Target, putative snRNP Sm-like protein: MLERGLMGQRPLDILNESLNGPVIVKLKDGRVFRGELQGYDIHMNLVMDKTEEVAEGAVARNIGTVIVRGDNVVYISP

Starting nanobody, numbered sequentially rather than by an antibody scheme: QVQLQESGGGLVQAGGSLRLSCAASGNTFRILATGWYRQAPGKEREFVAGITAFGKTDYADSVKGRFTISRDNAKNTVYLQMNSLKPEDTAVYYCAVGSFVNLRNPGFYDYWGQGTQVTVSS

Predicted structure:
Amino acid sequence: MLERGLMGQRPLDILNESLNGPVIVKLKDGRVFRGELQGYDIHMNLVMDKTEEVAEGAVARNIGTVIVRGDNVVYISP
Amino acid sequence: QVQLQESGGGLVQAGGSLRLSCAASGNTFRILATGWYRQAPGKEREFVAGITAFGKTDYADSVKGRFTISRDNAKNTVYLQMNSLKPEDTAVYYCAVGSFVNLRNPGFYDYWGQGTQVTVSS
């Protein structure tokens, strides 16, 4: 396994630094979720809390706690 | 298969310190999260502190500033340094490990230790 400092920031390092903090997640179906990152695994499956779906810059609905499967994620923005 | 061995518990006076160790053996290469939980008689098991394989830590409010979690990757061991101990810290302390990082949720840990008793006298 490559050392962290030699290869720059890996995707899991970014998730690790964002743990318990805000994230925005774009899904393959176009939905955007905004919430707190509460957990993750090596497949980038996520647990989010206080999650809202955002559309056109405003909250479209409140979701709360959600598990987002990594294979549905286009991007994750801290 | 992972085996966990806690050690370092005991009887200590209020204001004192203890260091708990959680040594992992077996198939440890997929461990991404290690947590310490505690359970006092008649109470539910509660989160104390957690650490990820990448060094992010989290603490329950009741121990923040007094307890420090750290890891020694070479020994596959996680430590909980407990300073300024209070009688309300009395409990059985359990370590747990898992391949999913969700430090505060006990349901996301795959393996648990047998527990070590910490007793803080006034």

Every structure and binding change here is a computational prediction, not an experimental observation.

## Design 1: L32G and V101L

Problem: How does the starting binder respond to L32G in CDR1 and V101L in CDR3?

Solution: The calculation disfavors the pair, so the start remains the baseline. Neither version has a reliable pose on the target, which leaves no contacts to explain the result.

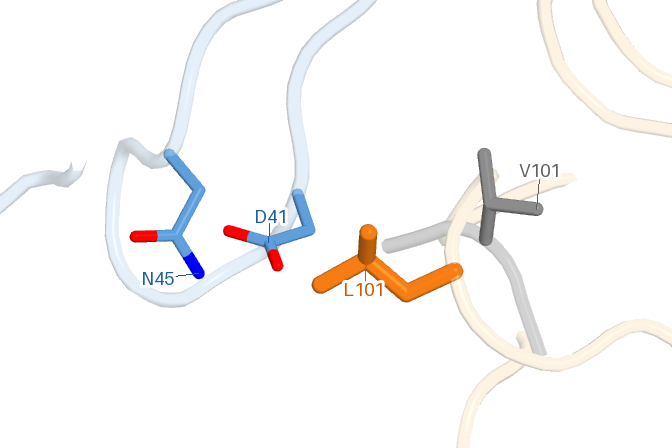
V101L near target D41 and N45, with the old binder overlaid on the new pose; the old side chain is gray, the new orange and the target's residues blue. These views use one predicted model apiece and draw its polar contacts as dashes; the text follows the consensus of the predictions, so the two can differ.

## Design 2: F54V and F108Y

Problem: What happens with F54V in CDR2 and F108Y in CDR3?

Solution: This design scores below the baseline. One change removes an aromatic ring and the other adds a hydroxyl, but with placement still uncertain, neither can be blamed.

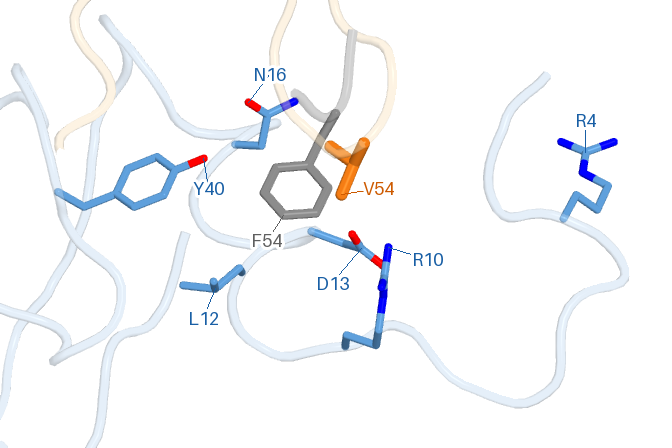
F54V beside target L12, N16 and Y40.

## Design 3: R30H and F100I

Problem: Suppose R30H in CDR1 accompanies F100I in CDR3. Which way does the prediction move?

Solution: Predicted affinity is lower, and the baseline stands. The binder gives up a full positive charge and a phenyl ring, and again no dependable pose shows which matters.

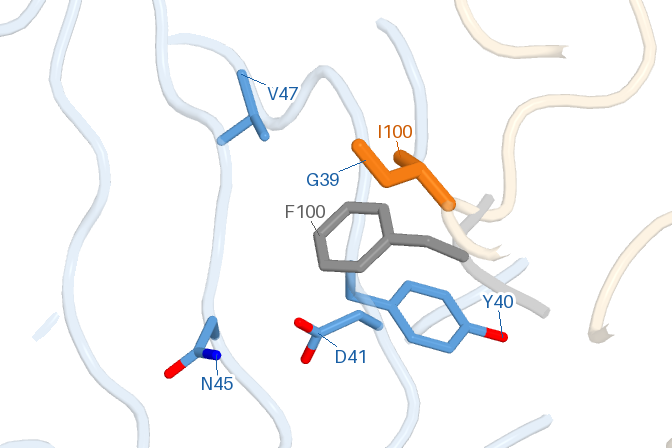
F100I beside target Y40, D41 and V47.

## Design 4: K56Y

Problem: What does K56Y in CDR2 do on its own?

Solution: It is predicted to stabilize the complex and becomes the baseline. A credible pose now emerges, with binder Y56 against N16 on the target's helix. A ring plausibly offers a broader, firmer packing surface than flexible lysine.

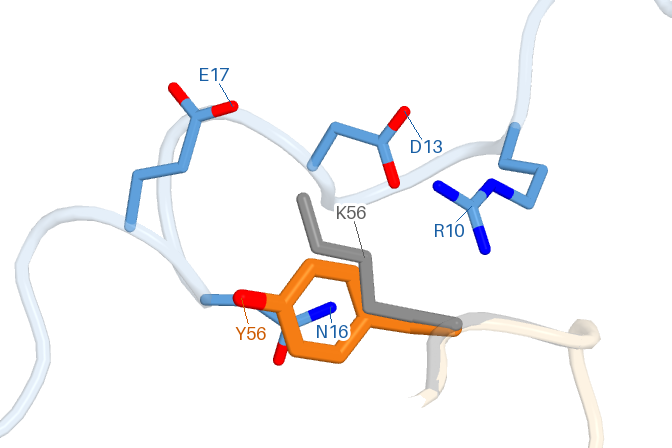
K56Y near target D13 and N16, with the old binder overlaid on the new pose.

## Design 5: T52L and F108R

Problem: With Y56 in place, how do T52L in CDR2 and F108R in CDR3 compare?

Solution: They score level with the baseline and are not kept. Binder T52 only grazes target N16, and leucine just brushes N16 and Y40. Binder F108 rests on the target's strand residues Q38, G39 and V47, whereas arginine hardly reaches Q38 and V47.

Elsewhere, binder F100 gains target Q38 and G39, and binder Y56 gains target D13, while binder L32 and F100 lose their packing on target D41. These gains and losses may cancel.

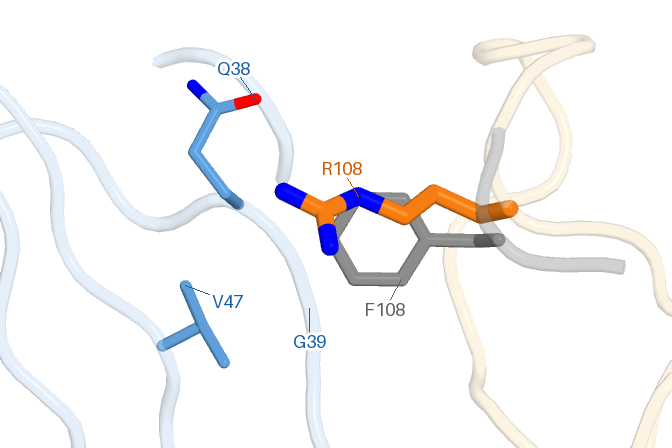
F108R beside target Q38, G39 and V47.

## Design 6: F54Y and S99L

Problem: What follows from F54Y in CDR2 together with S99L in CDR3?

Solution: The model finds this design less likely to bind, so it is dropped. In the baseline, binder F54 lies against target L12, and binder S99 skims target Y40, D41 and I42. Afterward the pose is uncertain, and either the added hydroxyl or the bulkier leucine could be responsible.

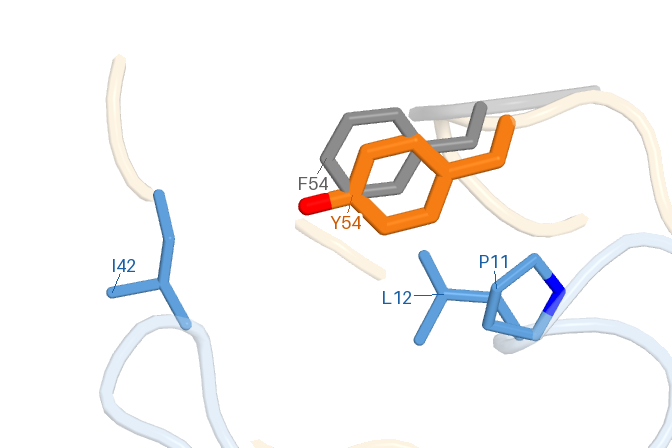
F54Y beside target P11, L12 and I42.

## Design 7: F54W and S99N

Problem: And if the same positions take F54W and S99N?

Solution: Predicted affinity is about the same, and the baseline stays. Binder W54 keeps the packing on target L12, adds Y40 and makes a backbone hydrogen bond with R10. Binder Y56 picks up target D13. Like serine, binder N99 only skirts target Y40, D41 and I42.

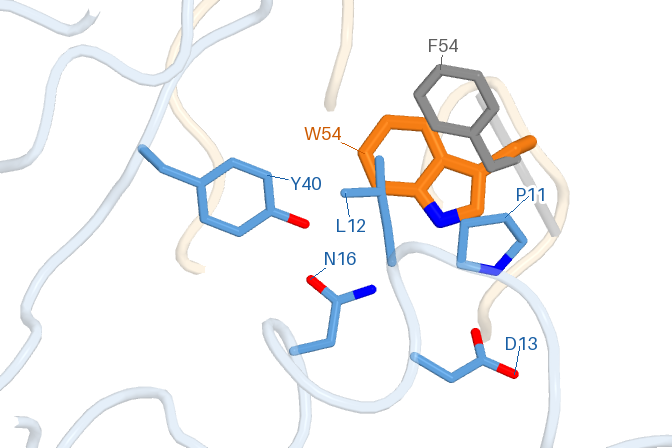
F54W beside target L12, D13 and Y40.

## Design 8: F54W

Problem: How does F54W fare without S99N?

Solution: The calculation neither favors nor disfavors it, and it is not adopted. Where phenylalanine meets target L12, tryptophan covers R10, L12 and Y40, again with the backbone hydrogen bond to R10, and binder Y56 again reaches target D13. Extra contacts therefore need not improve a prediction. Comparison with design 7 also suggests that S99N is roughly neutral.

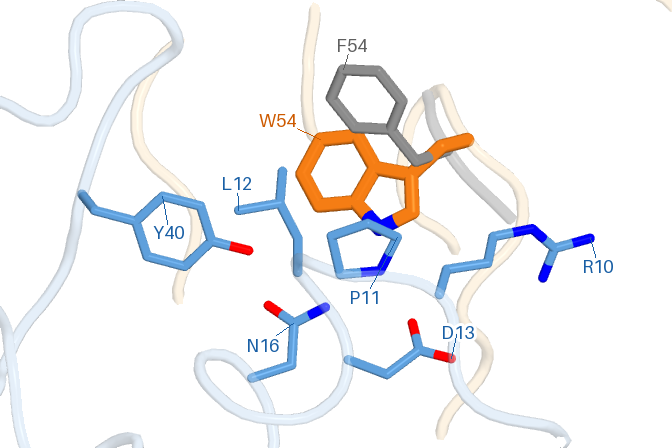
F54W beside target R10, L12 and Y40.

## Design 9: T52S and G55K

Problem: What comes of T52S and G55K, both in CDR2?

Solution: The pair is predicted to destabilize the complex and is set aside. Binder T52 and G55 lightly touch target N16 and R10, respectively, and the variant has no trustworthy pose. Lysine near arginine could be repelled, or the loop may need glycine's flexibility, but the lost threonine methyl cannot be ruled out.

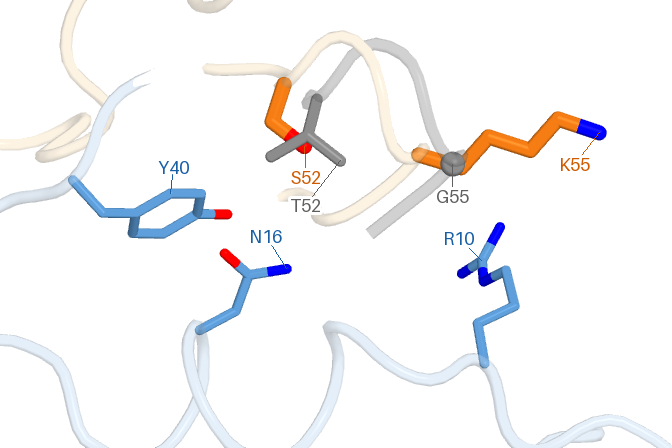
G55K and T52S near target R10, N16 and Y40.

## Design 10: L32N and Y56E

Problem: How does the binder fare with L32N in CDR1 and Y56E in CDR2?

Solution: It scores below the baseline, which is retained. Binder L32 sits against target D41 and I42, and binder Y56 against target N16. With smaller polar replacements, the model cannot place the binder confidently. Lost packing at either site is a reasonable explanation.

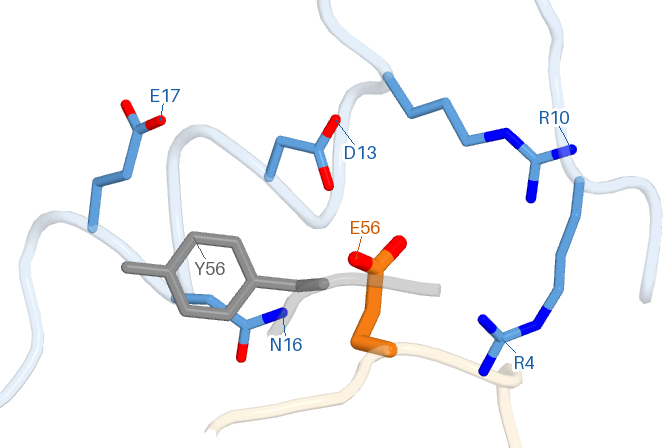
Y56E beside target D13, N16 and E17.

## Design 11: F54L and V101W

Problem: What is the effect of F54L in CDR2 with V101W in CDR3?

Solution: Predicted affinity is far lower, and neither change is kept. Beforehand, binder F54 contacts target L12, while binder V101 packs against target Y40 and shares a backbone-to-backbone hydrogen bond with it. No reliable pose remains. Such a bond needs close approach, which tryptophan may obstruct, though F54L could contribute too.

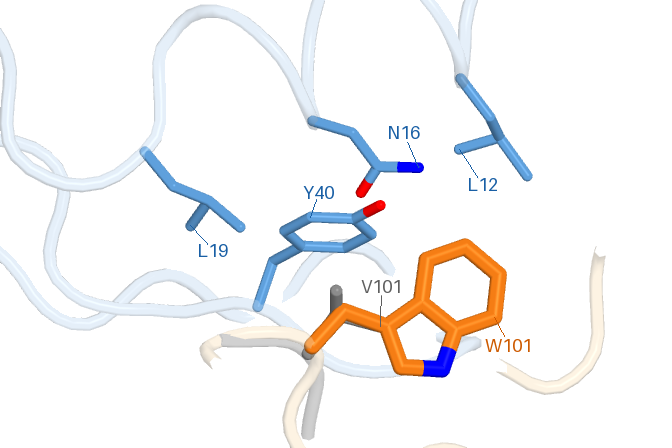
V101W beside target L19 and Y40.

## Design 12: Y56L and F100M

Problem: Where do Y56L in CDR2 and F100M in CDR3 leave the binder?

Solution: It is less likely to bind, by the model, so the baseline holds. Binder Y56 meets target N16, and binder F100 spreads across target Y40, D41, N45 and V47; the new pose is unresolved. Both replacements are hydrophobic, which suggests that ring shape matters at one or both positions.

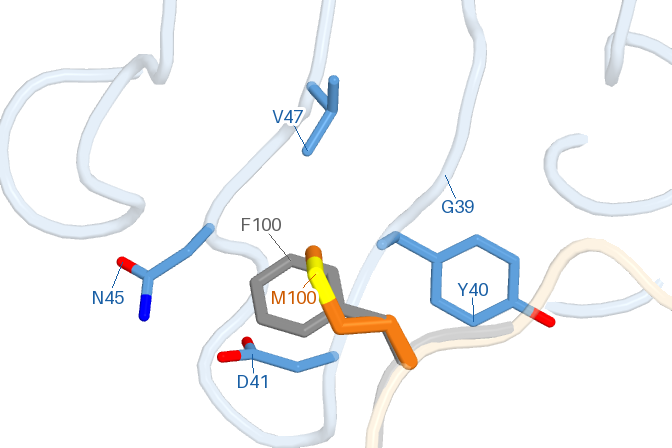
F100M beside target Y40, D41, N45 and V47.

## Design 13: Y56K and F100L

Problem: What about Y56K and F100L at those same positions?

Solution: The calculation strongly disfavors them, and they are discarded. The rings that contact the target's helix and strands are gone, as is any clear pose. Restoring lysine undoes the gain of design 4, probably explaining part of the drop. The share due to F100L is unknown.

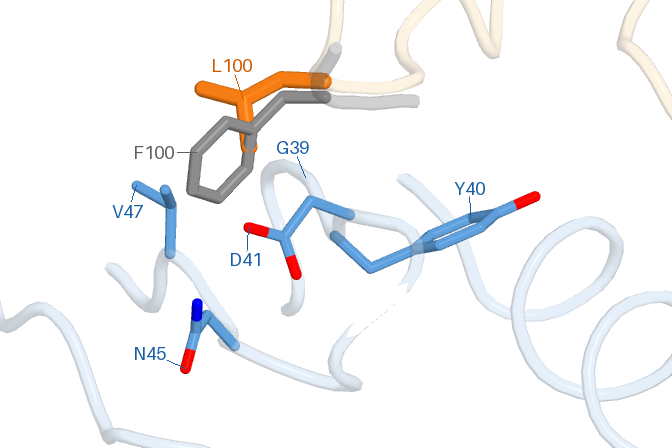
F100L beside target Y40, D41, N45 and V47.

## Design 14: F54G and N102Y

Problem: How do F54G in CDR2 and N102Y in CDR3 affect the prediction?

Solution: This design scores far above the baseline and replaces it. The pose shifts. Binder position 54 trades packing on target L12 for a backbone hydrogen bond with N16. Binder N102 hydrogen-bonds to target N20 and the Q38 backbone; tyrosine gives up those bonds, keeps the packing on Q38 and adds V47.

Binder T52 now hydrogen-bonds to target N16, binder Y56 moves from target N16 to L19, and binder F100 adds target G39. Binder F108 releases target Q38 and V47. Glycine may let CDR2 settle against the helix while tyrosine covers the strands, but neither change is tested alone.

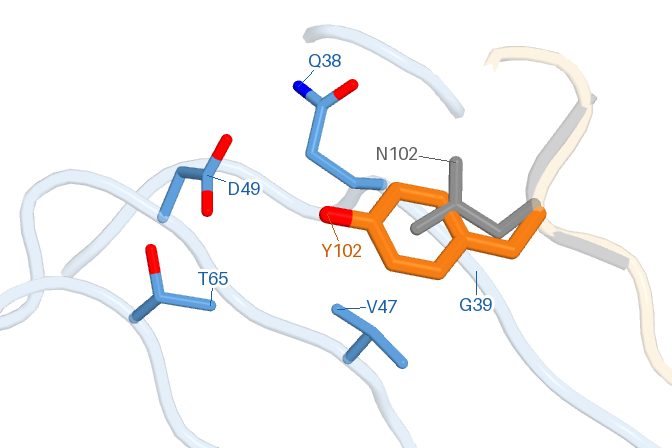
N102Y near target Q38 and V47, with the old binder overlaid on the new pose.

## Design 15: F29D and G98A

Problem: With G54 and Y102 carried forward, what do F29D in CDR1 and G98A in CDR3 do?

Solution: Predicted affinity is higher, making this the new baseline. Neither position touches the target consistently, before or after, so contacts do not explain the gain. Alanine might stiffen CDR3, or aspartate might suit solvent better than phenylalanine, but both ideas are conjecture.

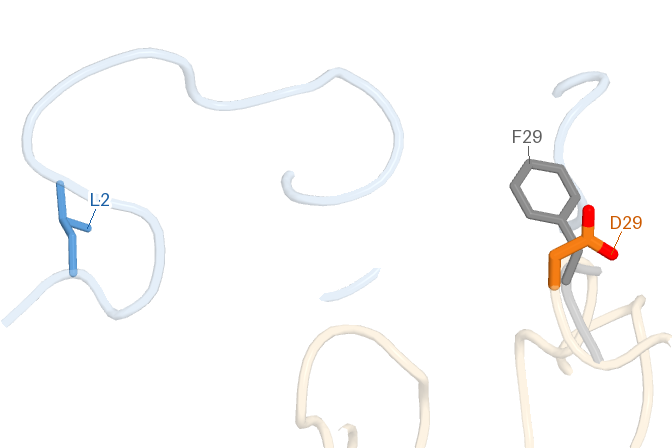
F29D shown with target L2.

## Design 16: G54Y and F108L

Problem: What results from G54Y in CDR2 and F108L in CDR3?

Solution: They are predicted to destabilize the complex greatly and are not retained. Binder Y54 preserves the backbone hydrogen bond with target N16 and adds packing on L12 and N16. Binder F108 has only a faint contact with target I67, which leucine loses. The contacts hardly account for so large a fall; strain at 54 or lost loop support at 108 might.

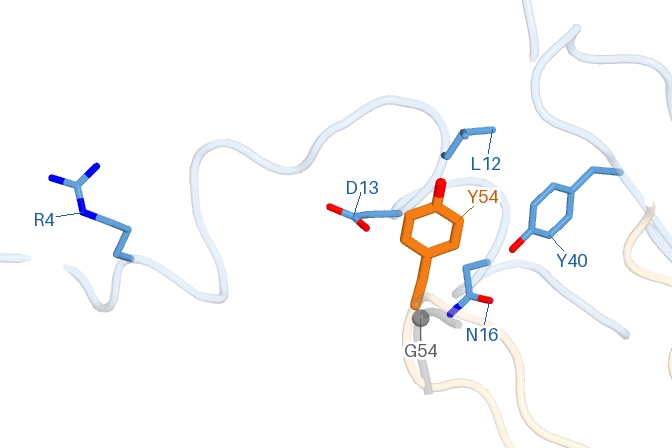
G54Y beside target L12 and N16.

## Design 17: S99H and Y102R

Problem: How do S99H and Y102R, both in CDR3, compare with the baseline?

Solution: The binder is much less likely to bind, by the model, and the baseline stays. Binder H99, like serine, just grazes target D41. Binder R102 still lies on target Q38 and V47 and adds a salt bridge with D49, while binder F108 regains target V47. These contacts give no obvious cause. An exposed salt bridge may repay too little for the lost ring, or histidine may disturb the loop.

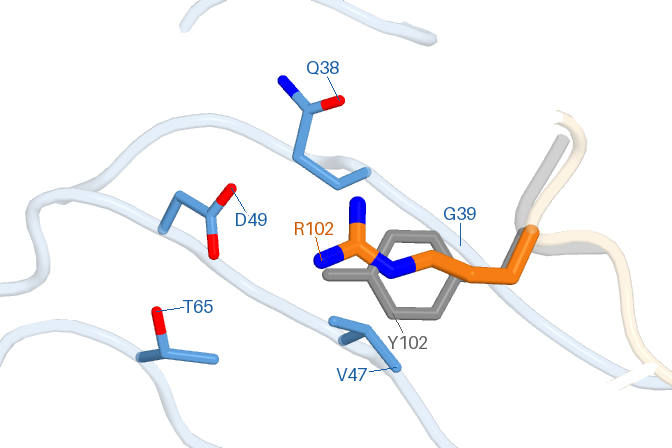
Y102R beside target Q38, V47 and D49.

## What the target wants

The best design overall is design 15, carrying F29D, F54G, K56Y, G98A and N102Y: QVQLQESGGGLVQAGGSLRLSCAASGNTDRILATGWYRQAPGKEREFVAGITAGGYTDYADSVKGRFTISRDNAKNTVYLQMNSLKPEDTAVYYCAVASFVYLRNPGFYDYWGQGTQVTVSS

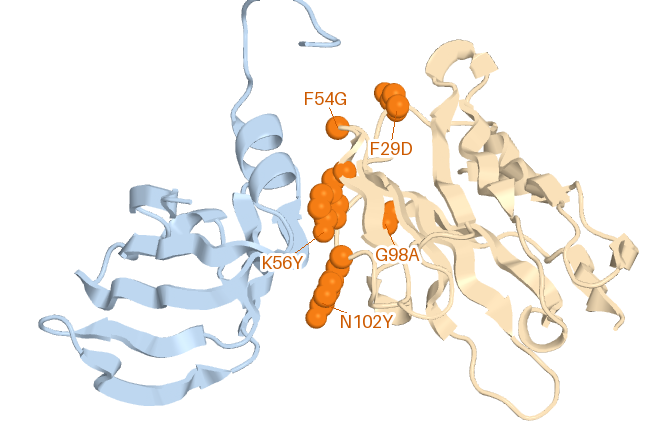
The final complex, with the target pale blue, the binder pale orange and side chains that differ from the start as orange spheres.

Its predicted affinity is far higher than the start's, with moderate confidence in the interface.

On the target's strands, the predictions favor aromatic rings flanking a compact hydrophobic residue in CDR3. Binder F100 covers target G39, Y40, D41, N45 and V47, and binder Y102 covers target Q38 and V47. Between them, binder V101 packs against target L19 and Y40 and pairs with the Y40 backbone.

Around the helix, they favor a small hydrogen-bonding side chain at binder 52 and glycine at 54, both engaging target N16, with tyrosine at 56 against target L19. In CDR1, hydrophobic L32 rests on target D41 and I42. Binder D29 and A98 accompany a gain without steady target contacts.

The predictions argue against removing the rings at binder 56, 100 or 102, placing bulky residues at 99 or 101, putting lysine at 55, or restoring a ring at 54. These cautions rest mostly on paired changes; of the retained changes, only K56Y is isolated. An added contact, even a salt bridge, is not enough by itself to raise predicted affinity.